What does a binder meet when it settles on this target, the nucleotidyltransferase domain-containing protein from Thermococcaceae? It meets a helix showing both greasy and polar side chains, with a strand alongside that offers greasy side chains and exposed backbone. Nearby loops frame the site, and charged residues dot its edges. Everything said here about structure and outcome is computed by a prediction model; nothing has been tested at the bench.

Here is the target's sequence: MQTKTWTLRIAEVIKQHYPDAKIIFFGSRIRGNYLKDSDYDIIVISKAFKGEHFTKRATEVLRTLWNAGVVGDFEVLCYTPEEFERKKKSLGIVKEALREGIVV

And here is the 80-residue minibinder we start from: MKEILEEYKENGFHVMRNEDEGMINIVGPAPDGFSIELSETEDGDYEVYLNSGNEPVAILTEDKLIDALKIILEAYKKLQ

Here is the predicted structure of the unmutated complex.
């Protein structure tokens, strides 16, 4: 499986703030049927989200990326490992991401 | 709701929507922009958070939320 350059840069920046993070890239940009201005669909899984109010997680990851000069239209979903395991059992975006995504 | 979120995008805000979690994040232009975080309640109302705050500043029906978002955006545009 070929890891794209942009996934490596995004993952590197996120892991600087969340060293334990597992990052799943998915959506149209991974499927190869994307429009030029399509969003980057990302799941970030980290123990560091435990105790962090769930409403702020995605905003903080986005700001981390922007502060490092990584520009783009990101769709970020943030879970603790326990939350992610529960979501894997549900029909929804997490299950879709596991089927088609690239883990970095 | 969709229309007002697109207006925010047109004005330089990044909008993230997680329908499975009932979350909408409206993040102002980097680096110094404000953010609005919205969390849907079980009743279909929205808890409103500002700037990644830990406590909601309001709980609004969708109609009132849309009105508030329009007012905030118009004020933002006037001050630019």
């Amino acid at each position: 499986m070929q890891t794209k350059t942009w996934t490596l840069r995004i993952a590197e920046v996120i892991k600087q703030h969340y060293p334990d993070a597992k990052i799943i890239f998915f959506g149209s940009r991974i499927r190869g049927n994307y429009l030029k201005d399509s969003d980057y669909d990302i799941i970030v899984i980290s123990k560091a989200f435990k105790g962090e109010h769930f409403t702020k997680r995605a905003t903080e990851v986005l700001r981390t990326l922007w502060n490092a000069g990584v520009v783009g239209d990101f769709e970020v979903l943030c879970y603790t490992p326990e939350e992610f395991e529960r979501k894997k059992k549900s029909l929804g975006i997490v299950k879709e991401a596991l089927r088609e995504g690239i883990v970095v | 709701m969709k229309e007002i979120l697109e207006e925010y995008k047109e004005n330089g805000f990044h909008v993230m929507r997680n329908e499975d979690e009932g979350m909408i994040n409206i993040v102002g232009p980097a680096p110094d922009g404000f953010s609005i975080e919205l969390s849907e309640t079980e009743d279909g109302d929205y808890e409103v958070y500002l700037n990644s705050g830990n406590e909601p500043v309001a709980i609004l029906t969708e109609d009132k939320l849309i009105d508030a978002l329009k007012i905030i955006l118009e004020a933002y545009k006037k001050l630019q």

On the target, the helix runs through Phe54, Ala58, Leu62 and Trp66, and the strand from Asp73 to Tyr79. The binder lays its first two strands across them, and its later strands and loops reach the near end of the helix. Now let us change the binder and ask what follows. Each variant is compared with the current lead, the best design so far.

Begin with Met16, in the binder's first strand. It nestles against the target's Ala58, Leu62, Phe74, Glu75 and Val76. How is binding affected by Met16 to Glu? Negatively, and severely, according to the prediction. The variant has no reliable modelled arrangement, so its new contacts can't be read. A likely reason is that a negative charge sits poorly among greasy residues and beside the target's own Glu75. The starting design remains the current lead.

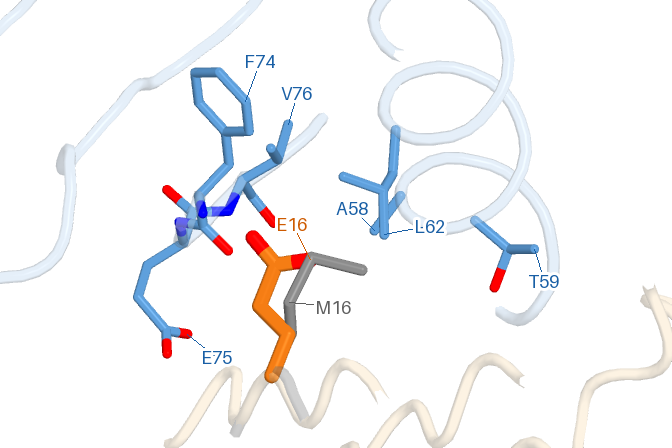
Met16 to Glu, laid onto the earlier design's pose, with the old side chain gray, the new one orange and target residues Ala58, Leu62, Phe74, Glu75 and Val76 among those in blue. Only one of the repeated predictions is pictured each time, with dashes for its possible hydrogen bonds; the text counts only contacts that most of the models share.

Next, Asp20, in a binder loop, whose side chain hydrogen-bonds to the backbone of the target's Ile93. Imagine a version that differs from the current lead only by Asp20 to Asn. How would its affinity compare? Comparable, the model expects. Asn20 only grazes Leu91 and Ile93, and the hydrogen bond is no longer seen. Perhaps that bond adds little, since the two side chains are close in size and both polar. The lead is unchanged.

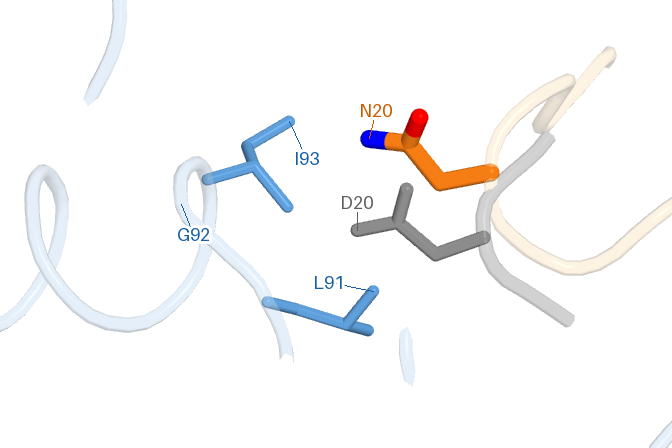
Asp20 to Asn, near target residues Leu91, Gly92 and Ile93.

Move to the second strand. Asn25 hydrogen-bonds through its side chain to the backbone of Thr55 and to Thr59, while Val27 rests on Leu62 and Trp66. Would you expect Asn25 to Thr together with Val27 to Tyr to destabilise the complex? Yes, it is predicted to be strongly destabilised. No dependable pose emerges to show the new contacts. Tyrosine is much bulkier than valine and may not fit against the helix, but the two changes come together, so neither can be blamed alone. The lead stands.

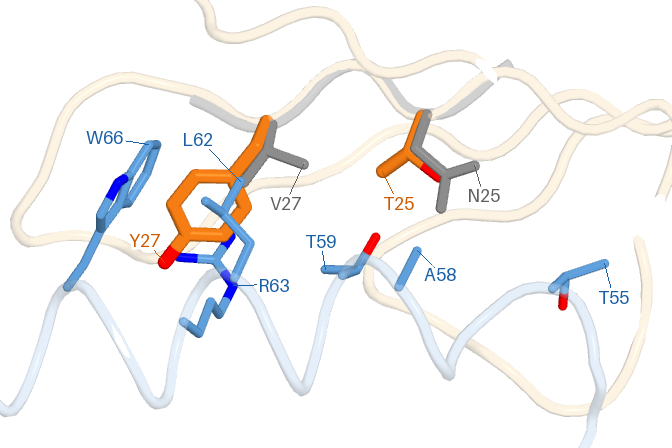
Asn25 to Thr and Val27 to Tyr, laid onto the earlier design's pose, near target residues Thr55, Thr59, Leu62 and Trp66.

What about a pair set far apart? Glu10, in the binder's first helix, has no steady contact with the target. Ser52, in a loop, hydrogen-bonds to Glu60. How is binding affected by Glu10 to Lys with Ser52 to Ala? Positively, and by a large predicted margin. Lys10 still has no steady contact. Ala52 gives up the bond to Glu60, but its backbone now bonds to Lys56 and it rests on Lys56 and Thr59. Nearby, the binder's Asn54 gains hydrogen bonds to the backbone of Gly51 and His53. The small, nonpolar alanine may permit this closer fit, though the pair shares the credit. This variant becomes the current lead.

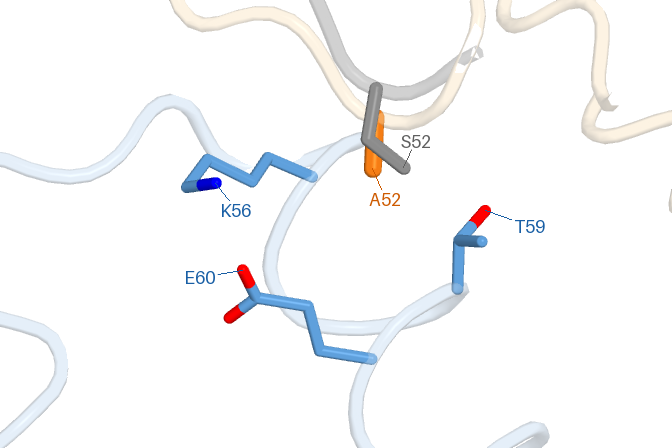
Ser52 to Ala, near target residues Lys56, Thr59 and Glu60.

Now the turn after the second strand, where Gly28 and Ala30 each only brush Trp66. Imagine a version that differs from the current lead only by Gly28 to Asp and Ala30 to Lys. How would its affinity compare? Higher, the model predicts, by a clear step. Asp28 makes a backbone hydrogen bond to Arg63, Lys30 lightly touches that same residue, and Pro29 between them now rests on Trp66. An acid near an arginine is a plausible match of charge, but the changes aren't separated. This pair is carried forward.

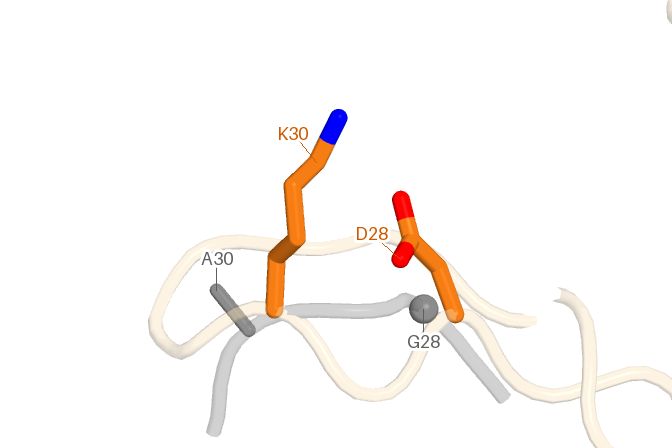
Gly28 to Asp and Ala30 to Lys, with no target residue close enough to be drawn.

Consider Glu21, in a loop of the binder. It lies against Phe54 and Tyr79, hydrogen-bonds to Tyr79 and forms a salt bridge with Lys87. Glu47, in the fourth strand, only skims His53. Would you expect Glu21 to Lys plus Glu47 to Leu to destabilise the complex? Yes, and heavily, by the prediction. The variant's placement is too uncertain to list contacts. Lys21 would put positive against positive at Lys87, which probably hurts, although Leu47 may contribute. The lead holds.

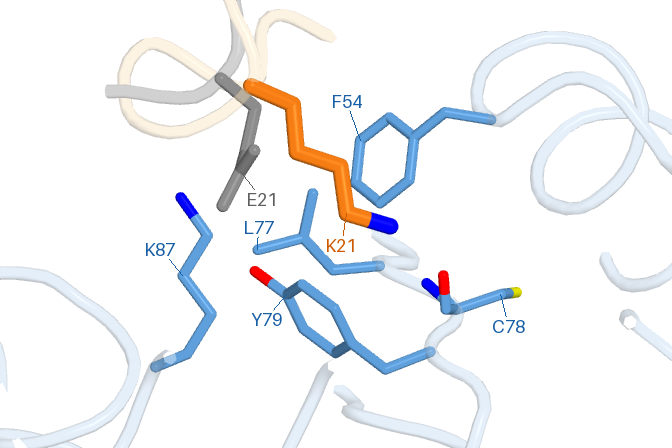
Glu21 to Lys, laid onto the earlier design's pose, near target residues Phe54, Leu77, Tyr79 and Lys87.

Back to the first strand. His14 sits against Leu62, Trp66 and Asp73, and its side chain hydrogen-bonds to the backbone of Phe74. In the third strand, Glu37 rests on Thr55 and hydrogen-bonds to Thr59. How is binding affected by His14 to Lys with Glu37 to Asn? Negatively, with a large predicted loss. No trustworthy interface is left to inspect. Lysine lacks histidine's aromatic ring, which may matter beside Trp66, but Asn37 is an equal suspect. We keep the lead.

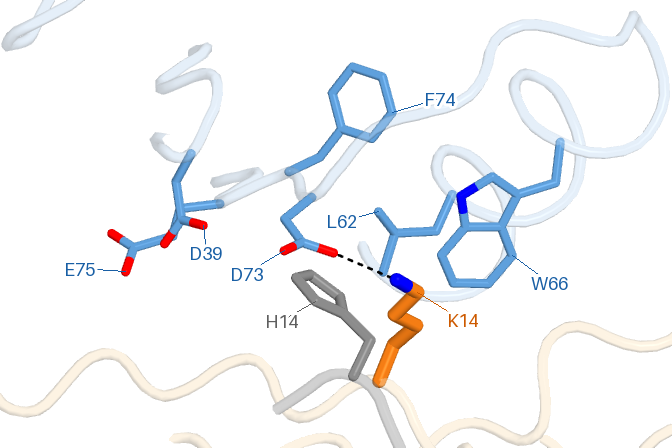
His14 to Lys, near target residues Leu62, Trp66, Asp73 and Phe74.

Take Val15, a first-strand residue that just grazes Glu75, and Asp28, whose backbone bonds to Arg63. Imagine a version that differs from the current lead only by Val15 to Arg and Asp28 to Trp. How would its affinity compare? Far lower, the model suggests. The binder's position can't be pinned down, so the contacts offer no explanation. Trp28 is large and uncharged where a compact acid sat, one possible cause, with Arg15 another. Nothing is carried forward.

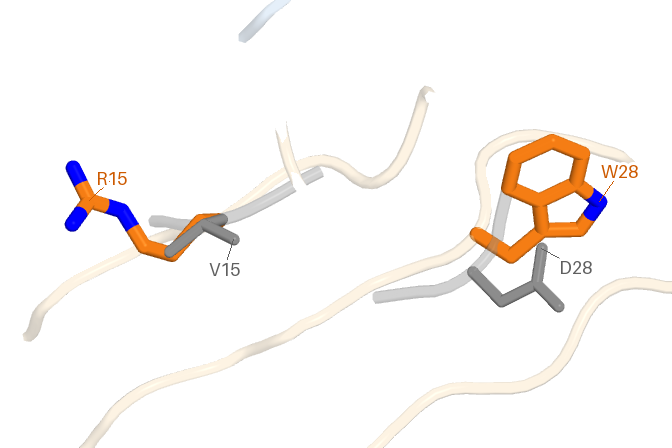
Val15 to Arg and Asp28 to Trp, with no target residue close enough to be drawn.

Here are two aromatic residues. Phe34, in a loop, bonds through its backbone to Arg63; Tyr49, in the fourth strand, rests on His53 and hydrogen-bonds to it. Would you expect Phe34 to Leu and Tyr49 to Trp to destabilise the complex? Yes, likely so, to a plain degree. Leu34 only brushes Arg63, and Trp49 keeps its place on His53 without the hydrogen bond. Lys30 and Ser39 pick up bonds to Arg63 and His53, but Asp20 loses its bond to Ile93 and Val27 its contact with Leu62. Tryptophan has no hydroxyl like tyrosine's, which may account for part of the loss. The lead stays put.

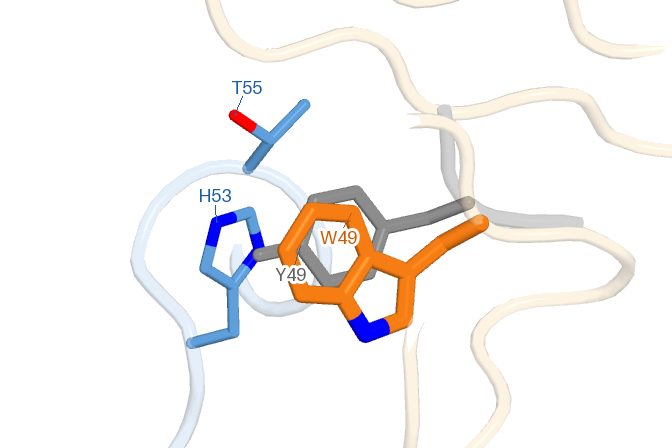
Tyr49 to Trp, near target residues His53 and Thr55.

Asn18, in the first strand, lies against Leu77, and Glu37 still holds Thr55 and Thr59. How is binding affected by Asn18 to His with Glu37 to Arg? Negatively, and greatly, in the prediction. Again there is no firm pose to read. Arg37 is longer than glutamate and carries the opposite charge, so it may be unable to replace the contacts with the two threonines; His18 can't be cleared either. The lead is retained.

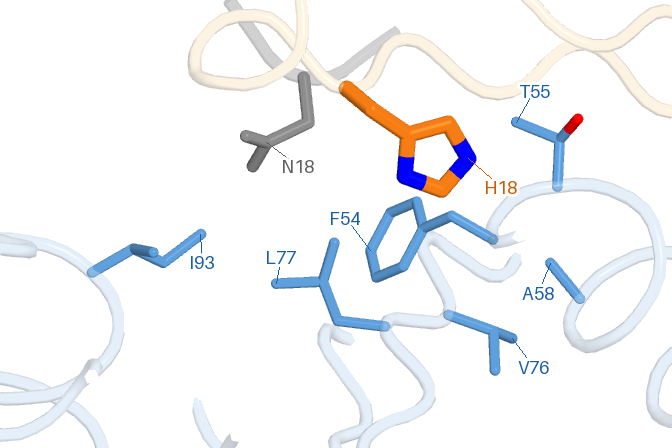
Asn18 to His, near target residues Phe54, Thr55, Ala58 and Leu77.

Return to Glu21, with its contacts to Phe54, Tyr79 and Lys87, and add Gly33, a loop residue whose backbone bonds to Arg63. Imagine a version that differs from the current lead only by Glu21 to Ala and Gly33 to Met. How would its affinity compare? Lower, the model expects, though not drastically. Met33 keeps the backbone bond. Ala21 merely touches Phe54 and Leu77, while Asp20 and Val27 lose contacts with Ile93 and Leu62. Alanine has no charge to pair with Lys87, a probable part of the cost. The lead survives.

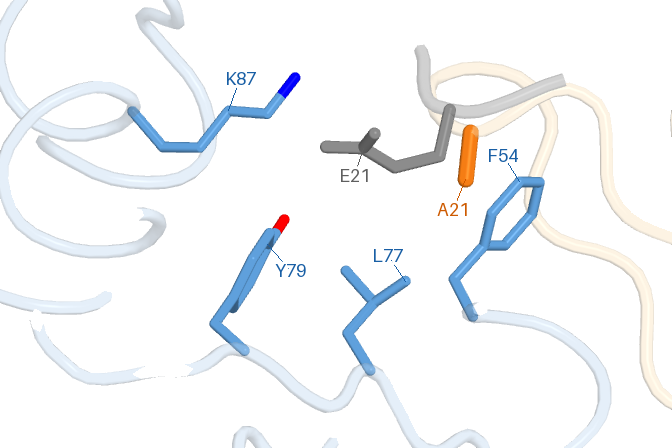
Glu21 to Ala, near target residues Phe54, Leu77, Tyr79 and Lys87.

Ser39, in the third strand, barely reaches His53 and Thr55. Would you expect Ser39 to Arg, on its own, to destabilise the complex? Yes, and by a large predicted amount. Arg39 does reach Phe54, and Tyr49 now leans on Phe54 and Thr55. But Glu21 loses its contact with Phe54 and its hydrogen bond to Tyr79, and Met16 comes away from Glu75. The long side chain may be crowding its neighbours. The lead remains.

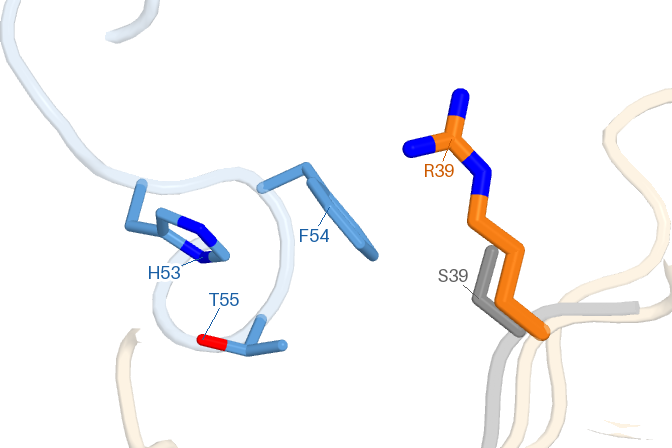
Ser39 to Arg, near target residues His53, Phe54 and Thr55.

Pro29, in the loop after the second strand, sits on Trp66. How is binding affected by Pro29 to Arg? Positively, by a clear predicted margin. Arg29 stays on Trp66 and adds a salt bridge with Asp73. Lys30 gains a backbone bond to Arg63 as Phe34 loses its own. Opposite charges meeting at Asp73 offer a natural explanation, and this change stands alone. It becomes the current lead.

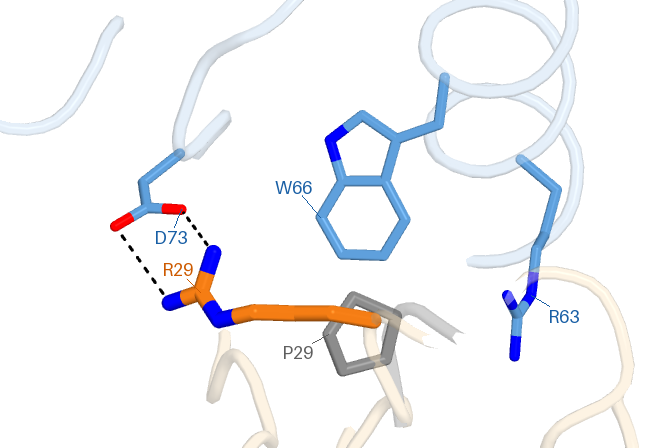
Pro29 to Arg, near target residues Arg63, Trp66 and Asp73.

His14 again, still against Leu62, Trp66 and Asp73 and bonded to the Phe74 backbone, now paired with Ala52, which rests on Lys56 and Thr59. Imagine a version that differs from the current lead only by His14 to Arg and Ala52 to Ile. How would its affinity compare? Much lower, by the model's estimate. The new contacts can't be resolved. Arginine lacks the aromatic ring, and isoleucine is bulkier than alanine; either could be at fault. The lead is kept.

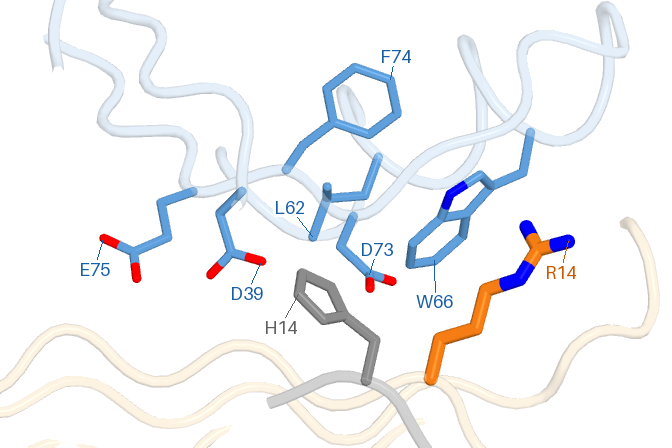
His14 to Arg, near target residues Leu62, Trp66, Asp73 and Phe74.

Tyr49 still rests on His53 and hydrogen-bonds to it. Would you expect Tyr49 to His to destabilise the complex? No, its stability is predicted to stay about the same. His49 remains against His53, though without the hydrogen bond. Both side chains are aromatic, so the stacking surface may be enough here. The lead doesn't change.

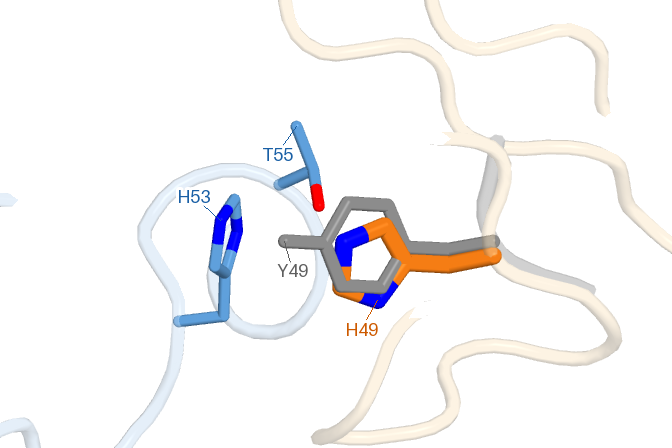
Tyr49 to His, near target residues His53 and Thr55.

Ser35, in the third strand, only just touches Thr59. How is binding affected by Ser35 to Tyr? Negatively, and badly, the model predicts. Tyr35 makes more contact of its own, with Thr59 and Arg63. Yet Val27 lets go of both those residues, and Glu37 no longer rests on Thr59. A bulky ring probably displaces its neighbours. The lead is untouched.

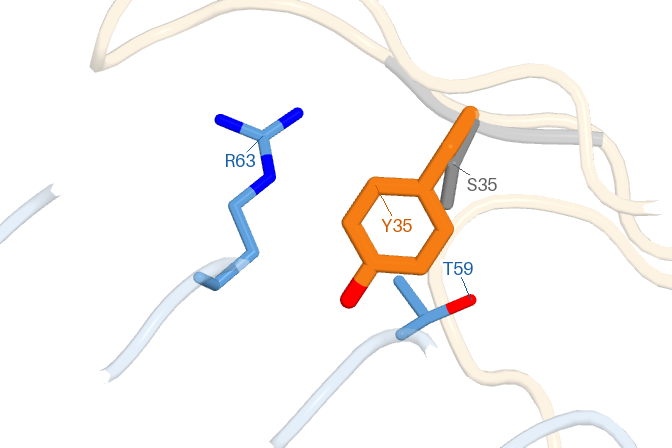
Ser35 to Tyr, near target residues Thr59 and Arg63.

Consider His14 and Met16 together, the first on Leu62, Trp66 and Asp73, the second on Ala58, Leu62, Phe74, Glu75 and Val76. Imagine a version that differs from the current lead only by His14 to Gln and Met16 to Tyr. How would its affinity compare? Far lower, in the prediction. No settled pose shows what the new residues touch. Glutamine has no ring and tyrosine is bulkier than methionine, but the pair can't be untangled. The lead stays as it was.

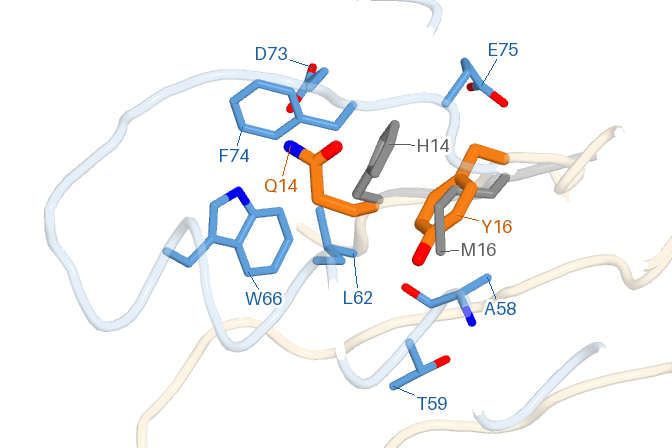
His14 to Gln and Met16 to Tyr, laid onto the earlier design's pose, near target residues Leu62, Trp66, Asp73, Phe74 and Glu75.

So the best design overall is the one with Arg29. It also carries Lys10, Asp28, Lys30 and Ala52, and its predicted binding is far better than the starting design's: MKEILEEYKKNGFHVMRNEDEGMINIVDRKPDGFSIELSETEDGDYEVYLNAGNEPVAILTEDKLIDALKIILEAYKKLQ

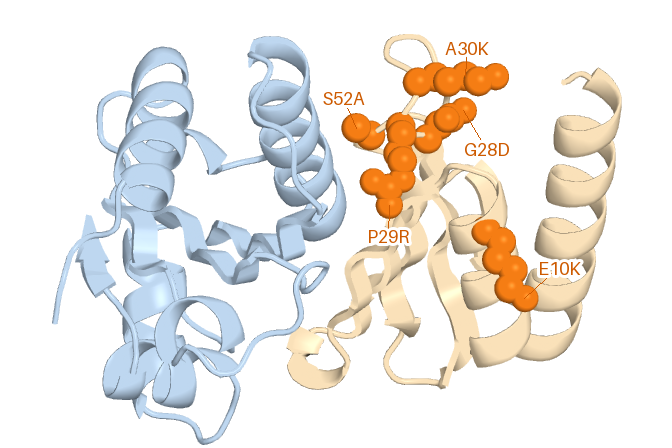
The whole final complex, with the target pale blue, the binder pale orange and the side chains that differ from the start as orange spheres.

What, then, does this target want from a binder? The predictions favor a greasy, unbranched side chain at position 16, against Ala58, Leu62 and Phe74; glutamate fails there alone, and tyrosine fails in company. They favor keeping His14, since lysine, arginine and glutamine all do badly, though always beside a second change. Val27 on the helix, Asn25 and Glu37 at Thr55 and Thr59, and Glu21 facing Lys87 also look worth keeping, with the same caution about paired changes.

Around Trp66, Arg63 and Asp73, charge pays: Arg29 is the clearest case, while Asp28 and Lys30 help as a pair. At position 52, small alanine looks suitable, though it arrives with Lys10. Positions 35 and 39 favor a small serine, because a large side chain at either, tested alone, disturbs its neighbours. Positions 20 and 49 are more forgiving: asparagine and histidine, respectively, change little. Avoid, above all, charge in the greasy centre and bulk where the strands already fit closely. And notice that a new contact is no guarantee: Arg39 and Tyr35 both gain some, and both are predicted to bind far worse.